User: The target is an SMI1/KNR4 family protein from Pseudomonadota.

Target sequence: MIGFALPSSYIEMLQKHDGGHPELDTFFLTQQNSFGVDSFYSMENKEEETLENAISRWGKDLGKGMLPIAKDGGDSQFYLNLNESTPSVWIYLHDENEARVKLTNSLEEFLDGLNIDPDCL

Starting nanobody, numbered sequentially along the chain: EVQLVESGGGLVQPGRSLTLSCAASGFTSSINQMGWYRQAPGKQRELVAAISDSVTYYADSVKGRFTISRDNAKNSIYLQMNSLRPEDTALYYCAAFTSDNPFTPYWGQGTQVTVSS

The two are predicted to dock like this:
Amino acid sequence: MIGFALPSSYIEMLQKHDGGHPELDTFFLTQQNSFGVDSFYSMENKEEETLENAISRWGKDLGKGMLPIAKDGGDSQFYLNLNESTPSVWIYLHDENEARVKLTNSLEEFLDGLNIDPDCL
Amino acid sequence: EVQLVESGGGLVQPGRSLTLSCAASGFTSSINQMGWYRQAPGKQRELVAAISDSVTYYADSVKGRFTISRDNAKNSIYLQMNSLRPEDTALYYCAAFTSDNPFTPYWGQGTQVTVSS
């Protein structure tokens, strides 16, 4: 069971597409620094990795009020900070000294910032 | 209602040029990225070119020959196709991604481009 109240923006995203691999998958923080989404976690679609399993696996590492929503190809965790009134989007880089990087001030801004991976060919 | 309407396809000889147009209308969400895909008979649909505020992308097979452009005032994109080859023969689709859905675009009906002697 998920113990969080889910933000309305996240529910809306899941209703449009319940997890999976986005076609627009690359977020540019700067010209030189980008992060690629491998997949978003699903709520009900069992053919994808589920949000429930992601919370079980990553919840302790991420901490209280941090909701994993997606991963990159190396299992770095994109997450929402639900401790904020407008949840911001972050990435947890478990392989890089467990660094945490703020990407955007909202989920809408994060989704708006996703682009085609210029290296996808 | 949401519509993407392509135009400009046709039959042309190798080495000639065509310009495709796509006009978007009826969208209530902002359009974040638009692009051109193509599908040849018996093949999977492939991305040809895409344009957003931050990125312009071209498939390797069309770089230097095709140019995508956008007119934000008309919610339209264009594909200038120069030096056409028989391999460019395909049904060309306009696609538009809205800001809150990076998974699936809206699709147009397609416009046929045939390059043949």
């Amino acid at each position: 069971m998920i113990g969080f109240a889910l933000p309305s923006s996240y529910i809306e995203m899941l209703q449009k597409h319940d997890g999976g691999h986005p076609e627009l998958d690359t977020f540019f923080l700067t010209q030189q620094n980008s992060f690629g989404v491998d997949s978003f976690y699903s709520m009900e679609n069992k053919e994808e990795e589920t949000l429930e399993n992601a919370i079980s696996r990553w919840g302790k590492d991420l901490g209280k009020g941090m909701l994993p929503i997606a991963k990159d190809g190396g299992d770095s965790q994109f997450y929402l900070n639900l401790n904020e009134s407008t949840p911001s989007v972050w990435i947890y880089l478990h392989d890089e000294n467990e660094a945490r990087v703020k990407l955007t001030n909202s989920l809408e801004e994060f989704l708006d910032g996703l682009n085609i991976d210029p290296d996808c060919l | 209602e949401v519509q993407l309407v392509e135009s400009g396809g046709g039959l042309v000889q190798p080495g000639r040029s065509l310009t495709l147009s796509c006009a978007a209308s009826g969208f209530t969400s902002s359009i974040n990225q638009m692009g051109w895909y193509r599908q040849a008979p018996g093949k999977q649909r492939e991305l040809v070119a895409a344009i957003s505020d931050s990125v312009t992308y071209y498939a390797d097979s069309v770089k230097g020959r095709f140019t995508i452009s956008r007119d934000n005032a008309k919610n339209s994109i264009y594909l200038q196709m120069n030096s056409l080859r028989p391999e460019d023969t395909a049904l060309y689709y306009c696609a538009a991604f809205t800001s809150d859905n990076p998974f699936t675009p809206y699709w147009g009906q397609g416009t046929q481009v045939t390059v043949s002697s």

Advisor: All structures and outcomes here come from computation rather than measurement.

User: Does tyrosine in place of the binder's Phe97, with tryptophan in place of Pro102, reduce its hold on the target?

Advisor: Yes, the predicted hold is reduced. In the starting CDR3 loop, Phe97 rests against target Glu23 and Leu24. Pro102 hydrogen-bonds to both, backbone to backbone, and lies among target Pro22, Leu24, Leu111 and Leu114. The mutant has no reliable pose, so crowding by the larger rings is only a guess. The starting nanobody remains the working design.

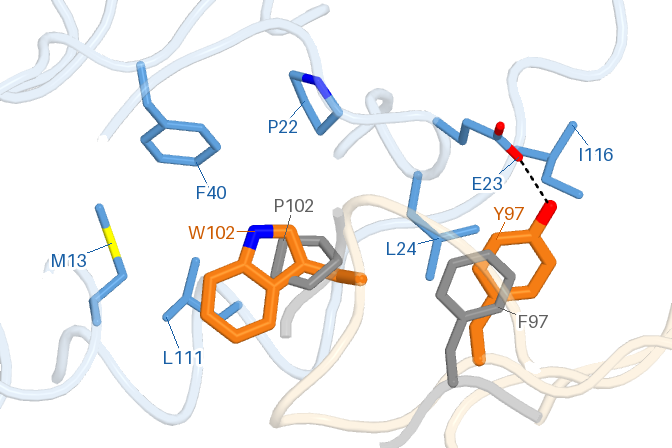
Tyrosine at 97 and tryptophan at 102 near target Glu23, Leu24 and Leu111, with old side chains gray, new ones orange and target residues blue. These views use one predicted model apiece and draw its polar contacts as dashes; the description keeps to bonds found in a majority of the models.

User: Tell me whether leucine in place of Tyr57 gains or loses affinity.

Advisor: It gains predicted affinity and joins the working design. Both side chains, in CDR2, meet target Ile116, Pro118 and Leu121, a nonpolar patch that may suit compact leucine better. Elsewhere, binder Asn32 gains contact with target Asp112 and a hydrogen bond to the Leu111 backbone, while binder Gln33 bonds to the backbone of target Ile116.

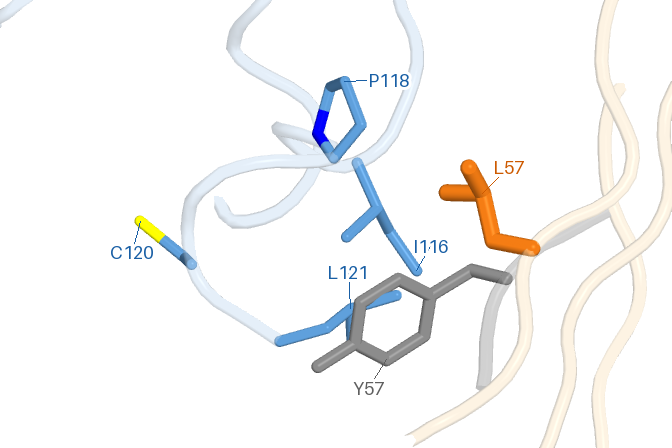
Leucine in place of Tyr57, beside target Ile116, Pro118 and Leu121.

User: With tryptophan in place of Pro102 and leucine in place of Phe103, does the binder bind more or less avidly?

Advisor: Far less avidly, the prediction suggests. Pro102 supplies backbone hydrogen bonds, and Phe103 spreads across target His17, Gly19 through Pro22, and Phe40. The mutant cannot be placed with confidence, and this pair alone does not show which edit is responsible.

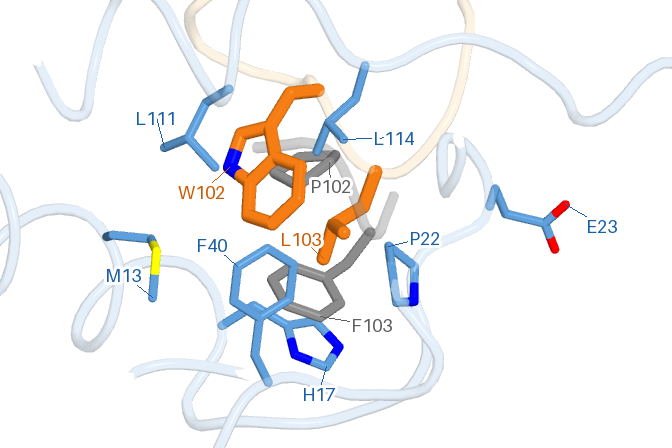
Tryptophan at 102 and leucine at 103, near target His17, Pro22 and Phe40.

User: Describe how the mutant with lysine in place of Asn32 and valine in place of Phe97 binds compared with the working design.

Advisor: It is predicted to bind much more weakly. Asn32, in CDR1, hydrogen-bonds to the target backbone at Leu111 and Asp112. Lysine may be too long to copy that, and valine too short to cover target Leu24, but there is no dependable pose to check.

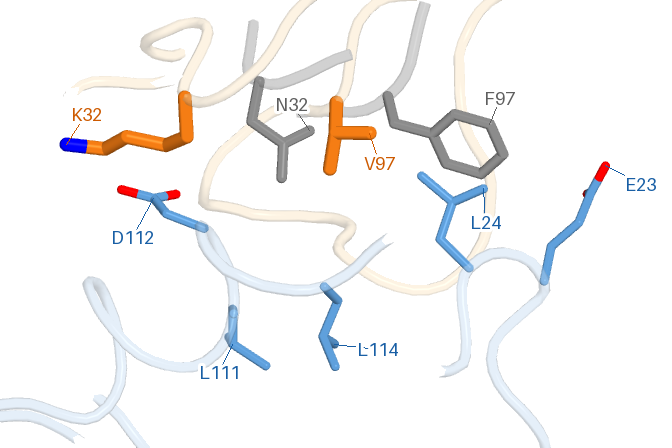
Lysine at 32 and valine at 97, near target Leu24, Leu111 and Asp112.

User: Does leucine in place of Phe103, on its own, loosen the hold?

Advisor: Yes, the modelled hold is greatly reduced, and no convincing pose emerges. In this working design the flat ring seems important for covering target His17, His21, Pro22 and Phe40, a surface that branched leucine may be unable to span.

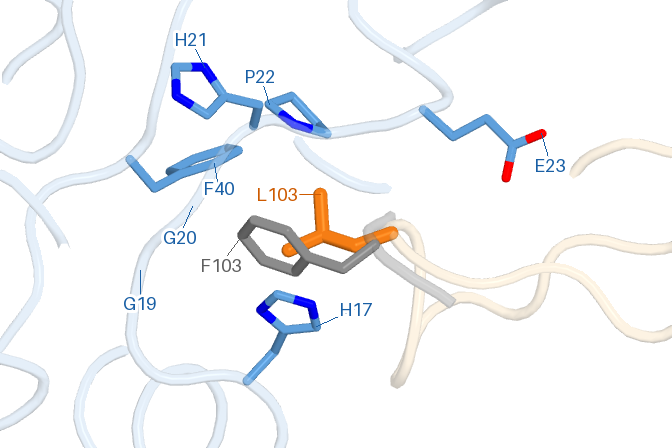
Leucine in place of Phe103, beside target His17, His21, Pro22 and Phe40.

User: Is affinity gained or lost with tyrosine in place of Gln33?

Advisor: Predicted affinity is lost. Gln33 touches target Leu24 and Ile116 and hydrogen-bonds to the latter's backbone. A rigid ring probably cannot reproduce the flexible amide's geometry, although the mutant's own contacts are uncertain.

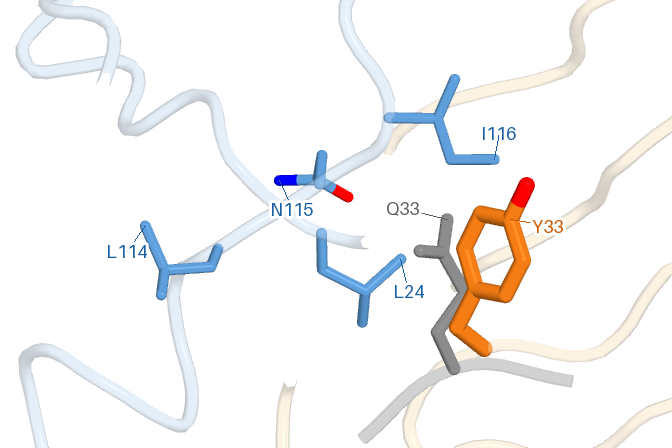
Tyrosine in place of Gln33, near target Leu24, Asn115 and Ile116.

User: With proline in place of Tyr58, is binding more or less avid?

Advisor: Less avid, by prediction. Either residue only grazes target Leu121, so direct contact explains little. However, binder Asn32 loses its bond to target Leu111 and its packing against Asp112, and binder Gln33 stops packing against target Ile116. Proline may distort the CDR2 backbone and shift the wider fit.

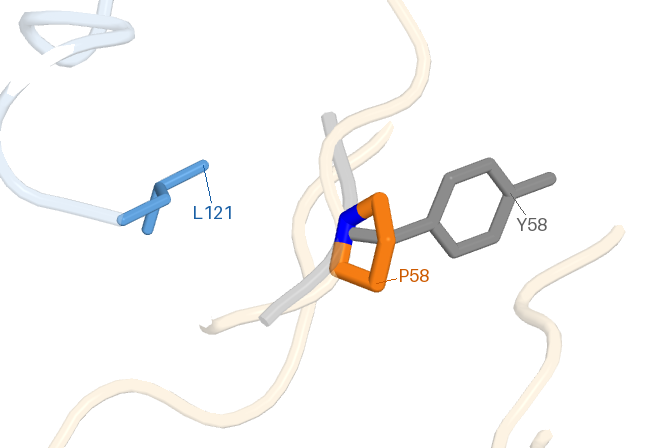
Proline in place of Tyr58, near target Leu121.

User: How does valine in place of Leu57, with leucine in place of Phe97, compare with the working design?

Advisor: Its computed binding is much weaker. Leu57 covers target Ile116, Pro118 and Leu121, while Phe97 covers target Glu23 and Leu24. Shrinking both could leave gaps, but the mutant's placement is unresolved and neither edit can be singled out.

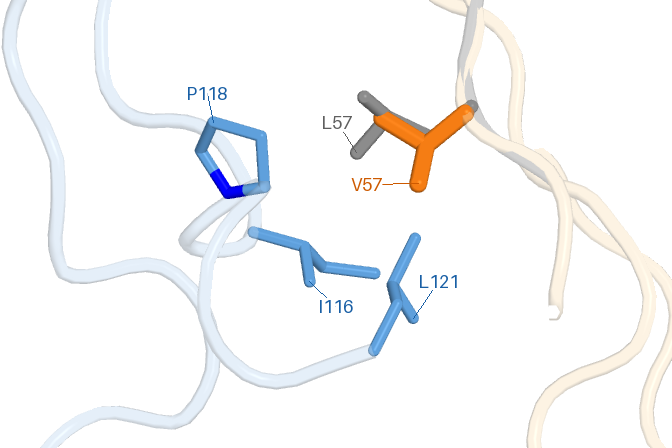
Valine in place of Leu57, laid onto the earlier design's pose beside target Ile116, Pro118 and Leu121.

User: Do glycine in place of Ala50 and methionine in place of Phe97 reduce the hold?

Advisor: Yes, the expected hold falls sharply, leaving no trustworthy pose. Ala50 only brushes target Ile116, though glycine could loosen CDR2 itself. Methionine is nonpolar but lacks the rigid face that Phe97 presents to target Leu24. Either change could matter.

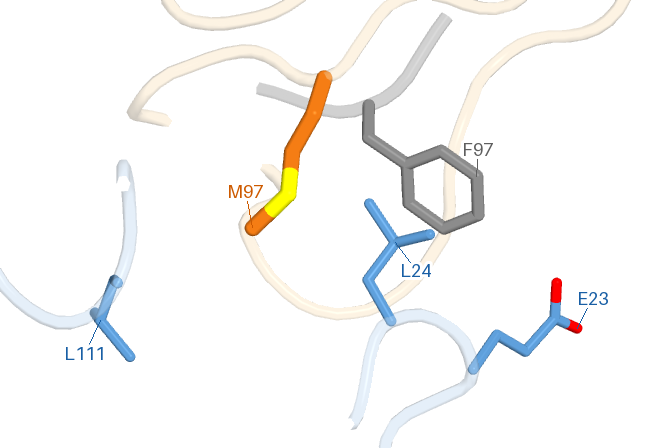
Methionine in place of Phe97, near target Glu23, Leu24 and Leu111.

User: Tell me whether leucine in place of Pro102 gains or loses affinity.

Advisor: It gains affinity in the prediction and is carried forward. Leu102 keeps the backbone bonds to target Glu23 and Leu24, while its packing moves from target Pro22, Leu111 and Leu114 to Leu24 and Phe40. Its longer nonpolar side chain plausibly fills this hydrophobic site better.

Binder Asn32 also gains contact with target Leu24 and a bond to the Leu114 backbone. Binder Gln33 trades packing against target Leu24 and Ile116 for Asn115, which loses its hydrogen bond with binder Ser54.

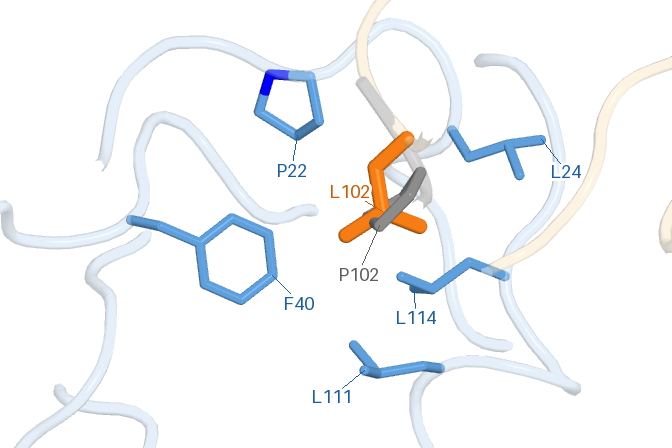
Leucine in place of Pro102, among target Pro22, Leu24, Phe40 and Leu111.

User: With arginine in place of Asn32, does it bind more or less avidly?

Advisor: Far less avidly, as modelled. Asn32 now bonds to the target backbone at Leu111, Asp112 and Leu114. Long, charged arginine probably cannot fit where that short amide does, though the mutant yields no credible pose.

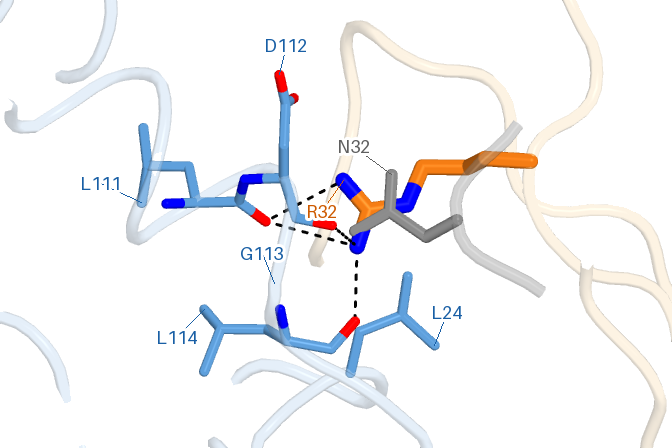
Arginine in place of Asn32, near target Leu111, Asp112 and Leu114.

User: Describe binding with lysine in place of Ser30 and threonine in place of Phe103.

Advisor: It is predicted to be tighter than in the working design, so both edits are kept. Ser30 hardly reaches target Asp112, whereas Lys30 lies against it and bonds to its backbone, perhaps helped by their opposite charges. Thr103 gives up the ring's broad contact and only skims target His21, Pro22 and Glu23. Binder Asp100 gains a salt bridge to target Lys16, and binder Leu102 reaches target His17, while binder Ser99 loses packing against target Asp112.

With Leu102 already covering target Phe40, the ring may be more dispensable than it is beside proline. Neither edit can be credited separately.

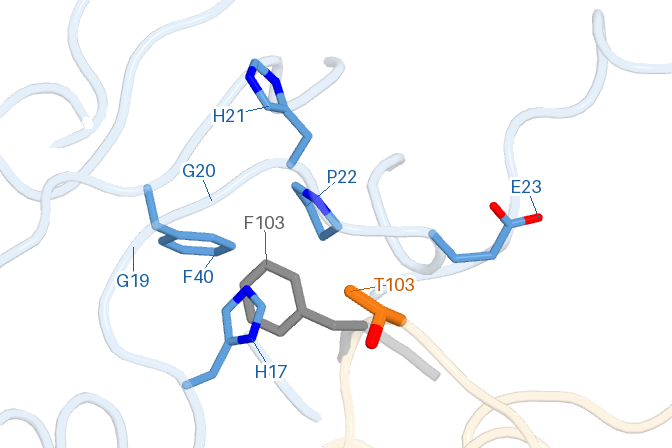
Threonine in place of Phe103, near target His17, His21, Pro22 and Phe40.

User: Do threonine in place of Gln33 and tyrosine in place of Leu57 weaken the hold?

Advisor: Yes, the predicted hold is much reduced. Thr33 touches target Ile116 but lacks glutamine's bond to its backbone and contact with target Asn115. Tyr57 keeps only target Pro118, losing Ile116 and Leu121. Both losses plausibly contribute.

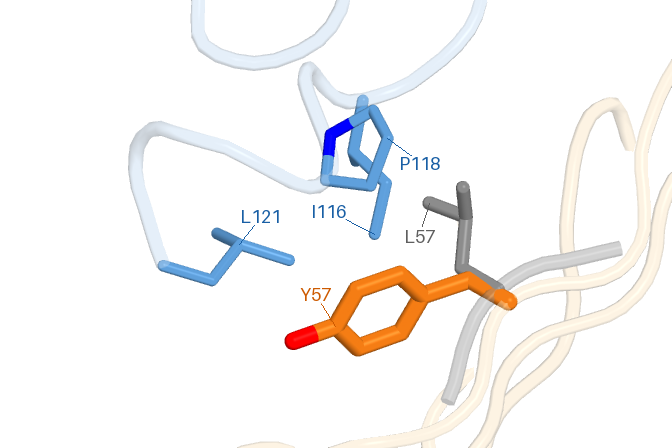
Tyrosine in place of Leu57, near target Ile116, Pro118 and Leu121.

User: Does the mutant with glycine in place of Asn32 and phenylalanine in place of Leu57 gain or lose affinity?

Advisor: It loses a great deal of predicted affinity and has no settled pose. Glycine removes the amide that bonds to the target backbone. Phenylalanine, like tyrosine, may fit the patch around target Pro118 less well than leucine.

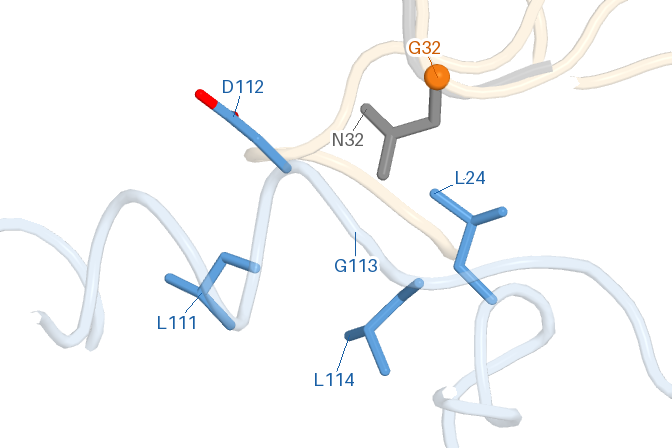
Glycine in place of Asn32, laid onto the earlier design's pose near target Leu111, Asp112 and Leu114.

User: With glutamate in place of Gln33 and arginine in place of Leu102, is binding more or less avid?

Advisor: Much less avid, the prediction indicates. Glutamate lacks the amide donor that Gln33 may use at target Ile116, and arginine brings charge to where Leu102 meets target Leu24 and Phe40. Both explanations are inferences, since the new arrangement is uncertain.

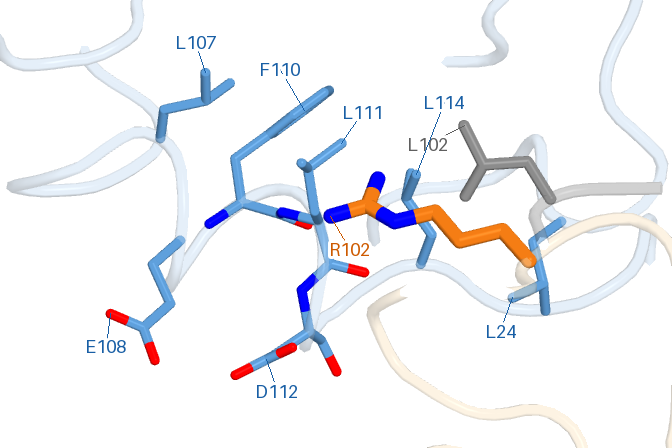
Arginine in place of Leu102, laid onto the earlier design's pose near target Leu24, Leu111 and Leu114.

User: How does glutamine in place of Leu102 compare with the working design?

Advisor: It is expected to bind far more weakly and cannot be reliably positioned. Glutamine could in principle make the same backbone bonds, which points to leucine's nonpolar contact with target His17, Leu24 and Phe40 as the missing feature.

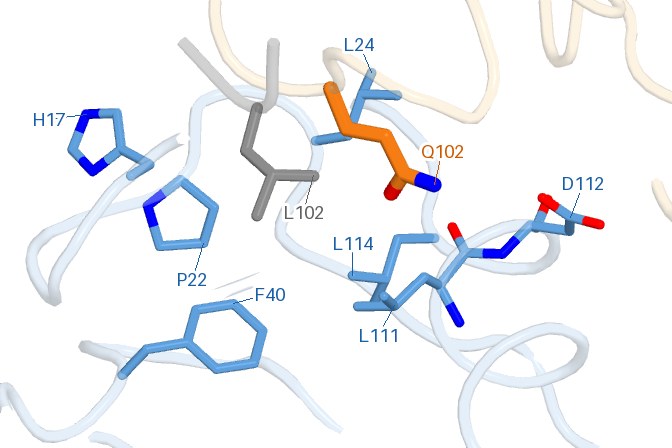
Glutamine in place of Leu102, near target His17, Leu24 and Phe40.

User: Does aspartate in place of Asn32 reduce the hold?

Advisor: Yes, the computed hold drops steeply, with no clear pose. Aspartate has nearly asparagine's shape but is negative and lacks its side-chain hydrogen-bond donor. That probably suits neither the target's backbone carbonyls nor its acidic Asp112.

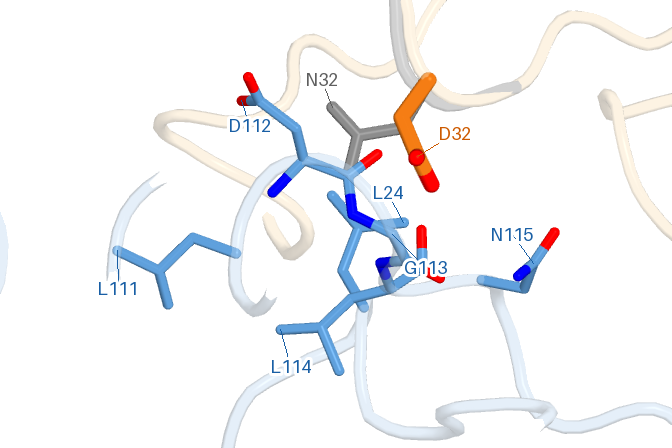
Aspartate in place of Asn32, laid onto the earlier design's pose near target Leu111, Asp112 and Leu114.

User: Tell me whether isoleucine in place of Thr98, with asparagine in place of Leu102, gains or loses affinity.

Advisor: It loses heavily in predicted affinity, and its contacts cannot be assigned. Thr98 scarcely meets target Leu24, while Leu102 sits against it. Polar asparagine may repeat glutamine's problem at 102, though isoleucine could also contribute.

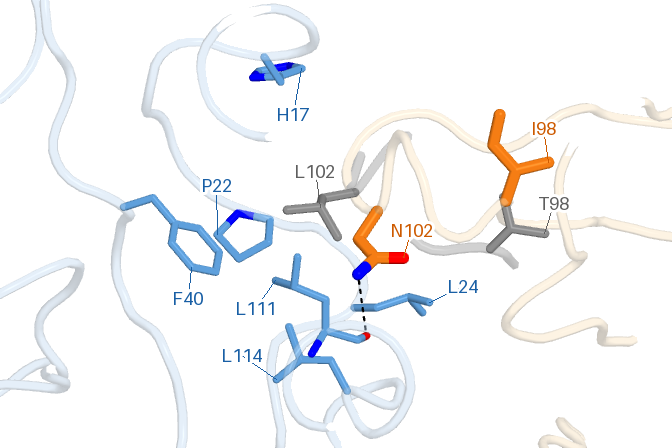
Isoleucine at 98 and asparagine at 102, near target His17, Leu24 and Phe40.

User: With phenylalanine in place of Leu102 and valine in place of Thr103, does it bind more or less avidly?

Advisor: Far less avidly, according to the prediction. Phenylalanine may be too bulky for leucine's place beside target Leu24 and Phe40, while valine removes a hydroxyl at the interface's edge. Without a reliable pose or separate edits, the cause stays open.

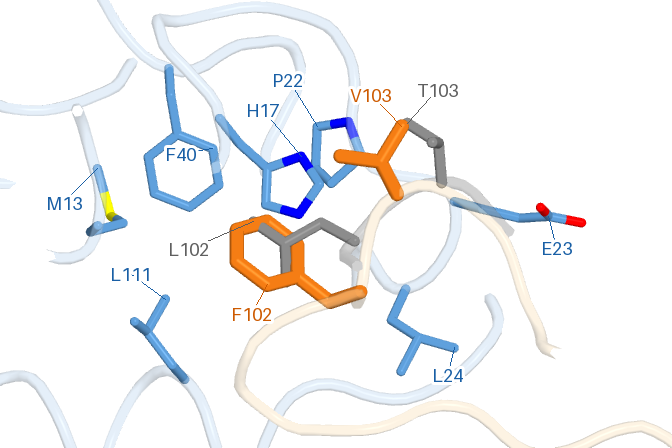
Phenylalanine at 102 and valine at 103, near target His17, Pro22, Leu24 and Phe40.

User: Which design is best overall, and what does this target want from a binder?

Advisor: The best carries Lys30, Leu57, Leu102 and Thr103. It is predicted to bind far better than the start, with moderate confidence in its interface.

Its sequence: EVQLVESGGGLVQPGRSLTLSCAASGFTSKINQMGWYRQAPGKQRELVAAISDSVTLYADSVKGRFTISRDNAKNSIYLQMNSLRPEDTALYYCAAFTSDNLTTPYWGQGTQVTVSS

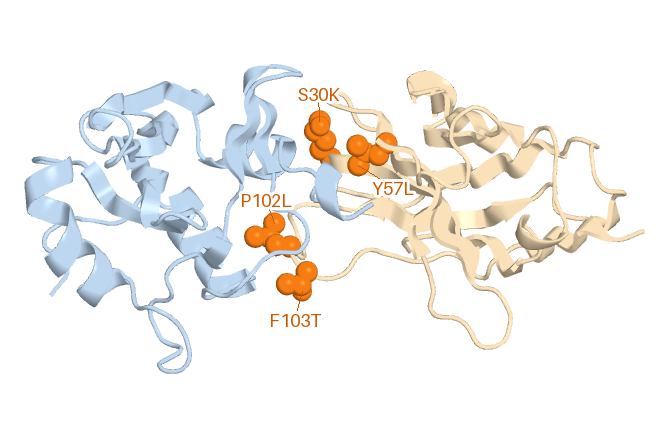
The whole final complex, with the target pale blue, the binder pale orange and side chains that differ from the start as orange spheres.

The predictions favor leucine at two hydrophobic sites: binder 57 against target Ile116, Pro118 and Leu121, and binder 102 against target His17, Leu24 and Phe40, with backbone bonds to Glu23 and Leu24. They also favor the neutral amides of binder Asn32 and Gln33 for bonding to the target backbone between Leu111 and Ile116. Binder Phe97 seems worth keeping over target Leu24, although it is only ever changed alongside another edit. Around these, binder Lys30 and Asp100 meet the oppositely charged target Asp112 and Lys16.

They disfavor charge at binder 32, tyrosine at 33 or 57, proline at 58, and polar or probably bulky aromatic side chains at 102. Position 103 appears to depend on context: replacing its ring with leucine is costly beside Pro102, yet threonine is accommodated alongside Leu102 and Lys30.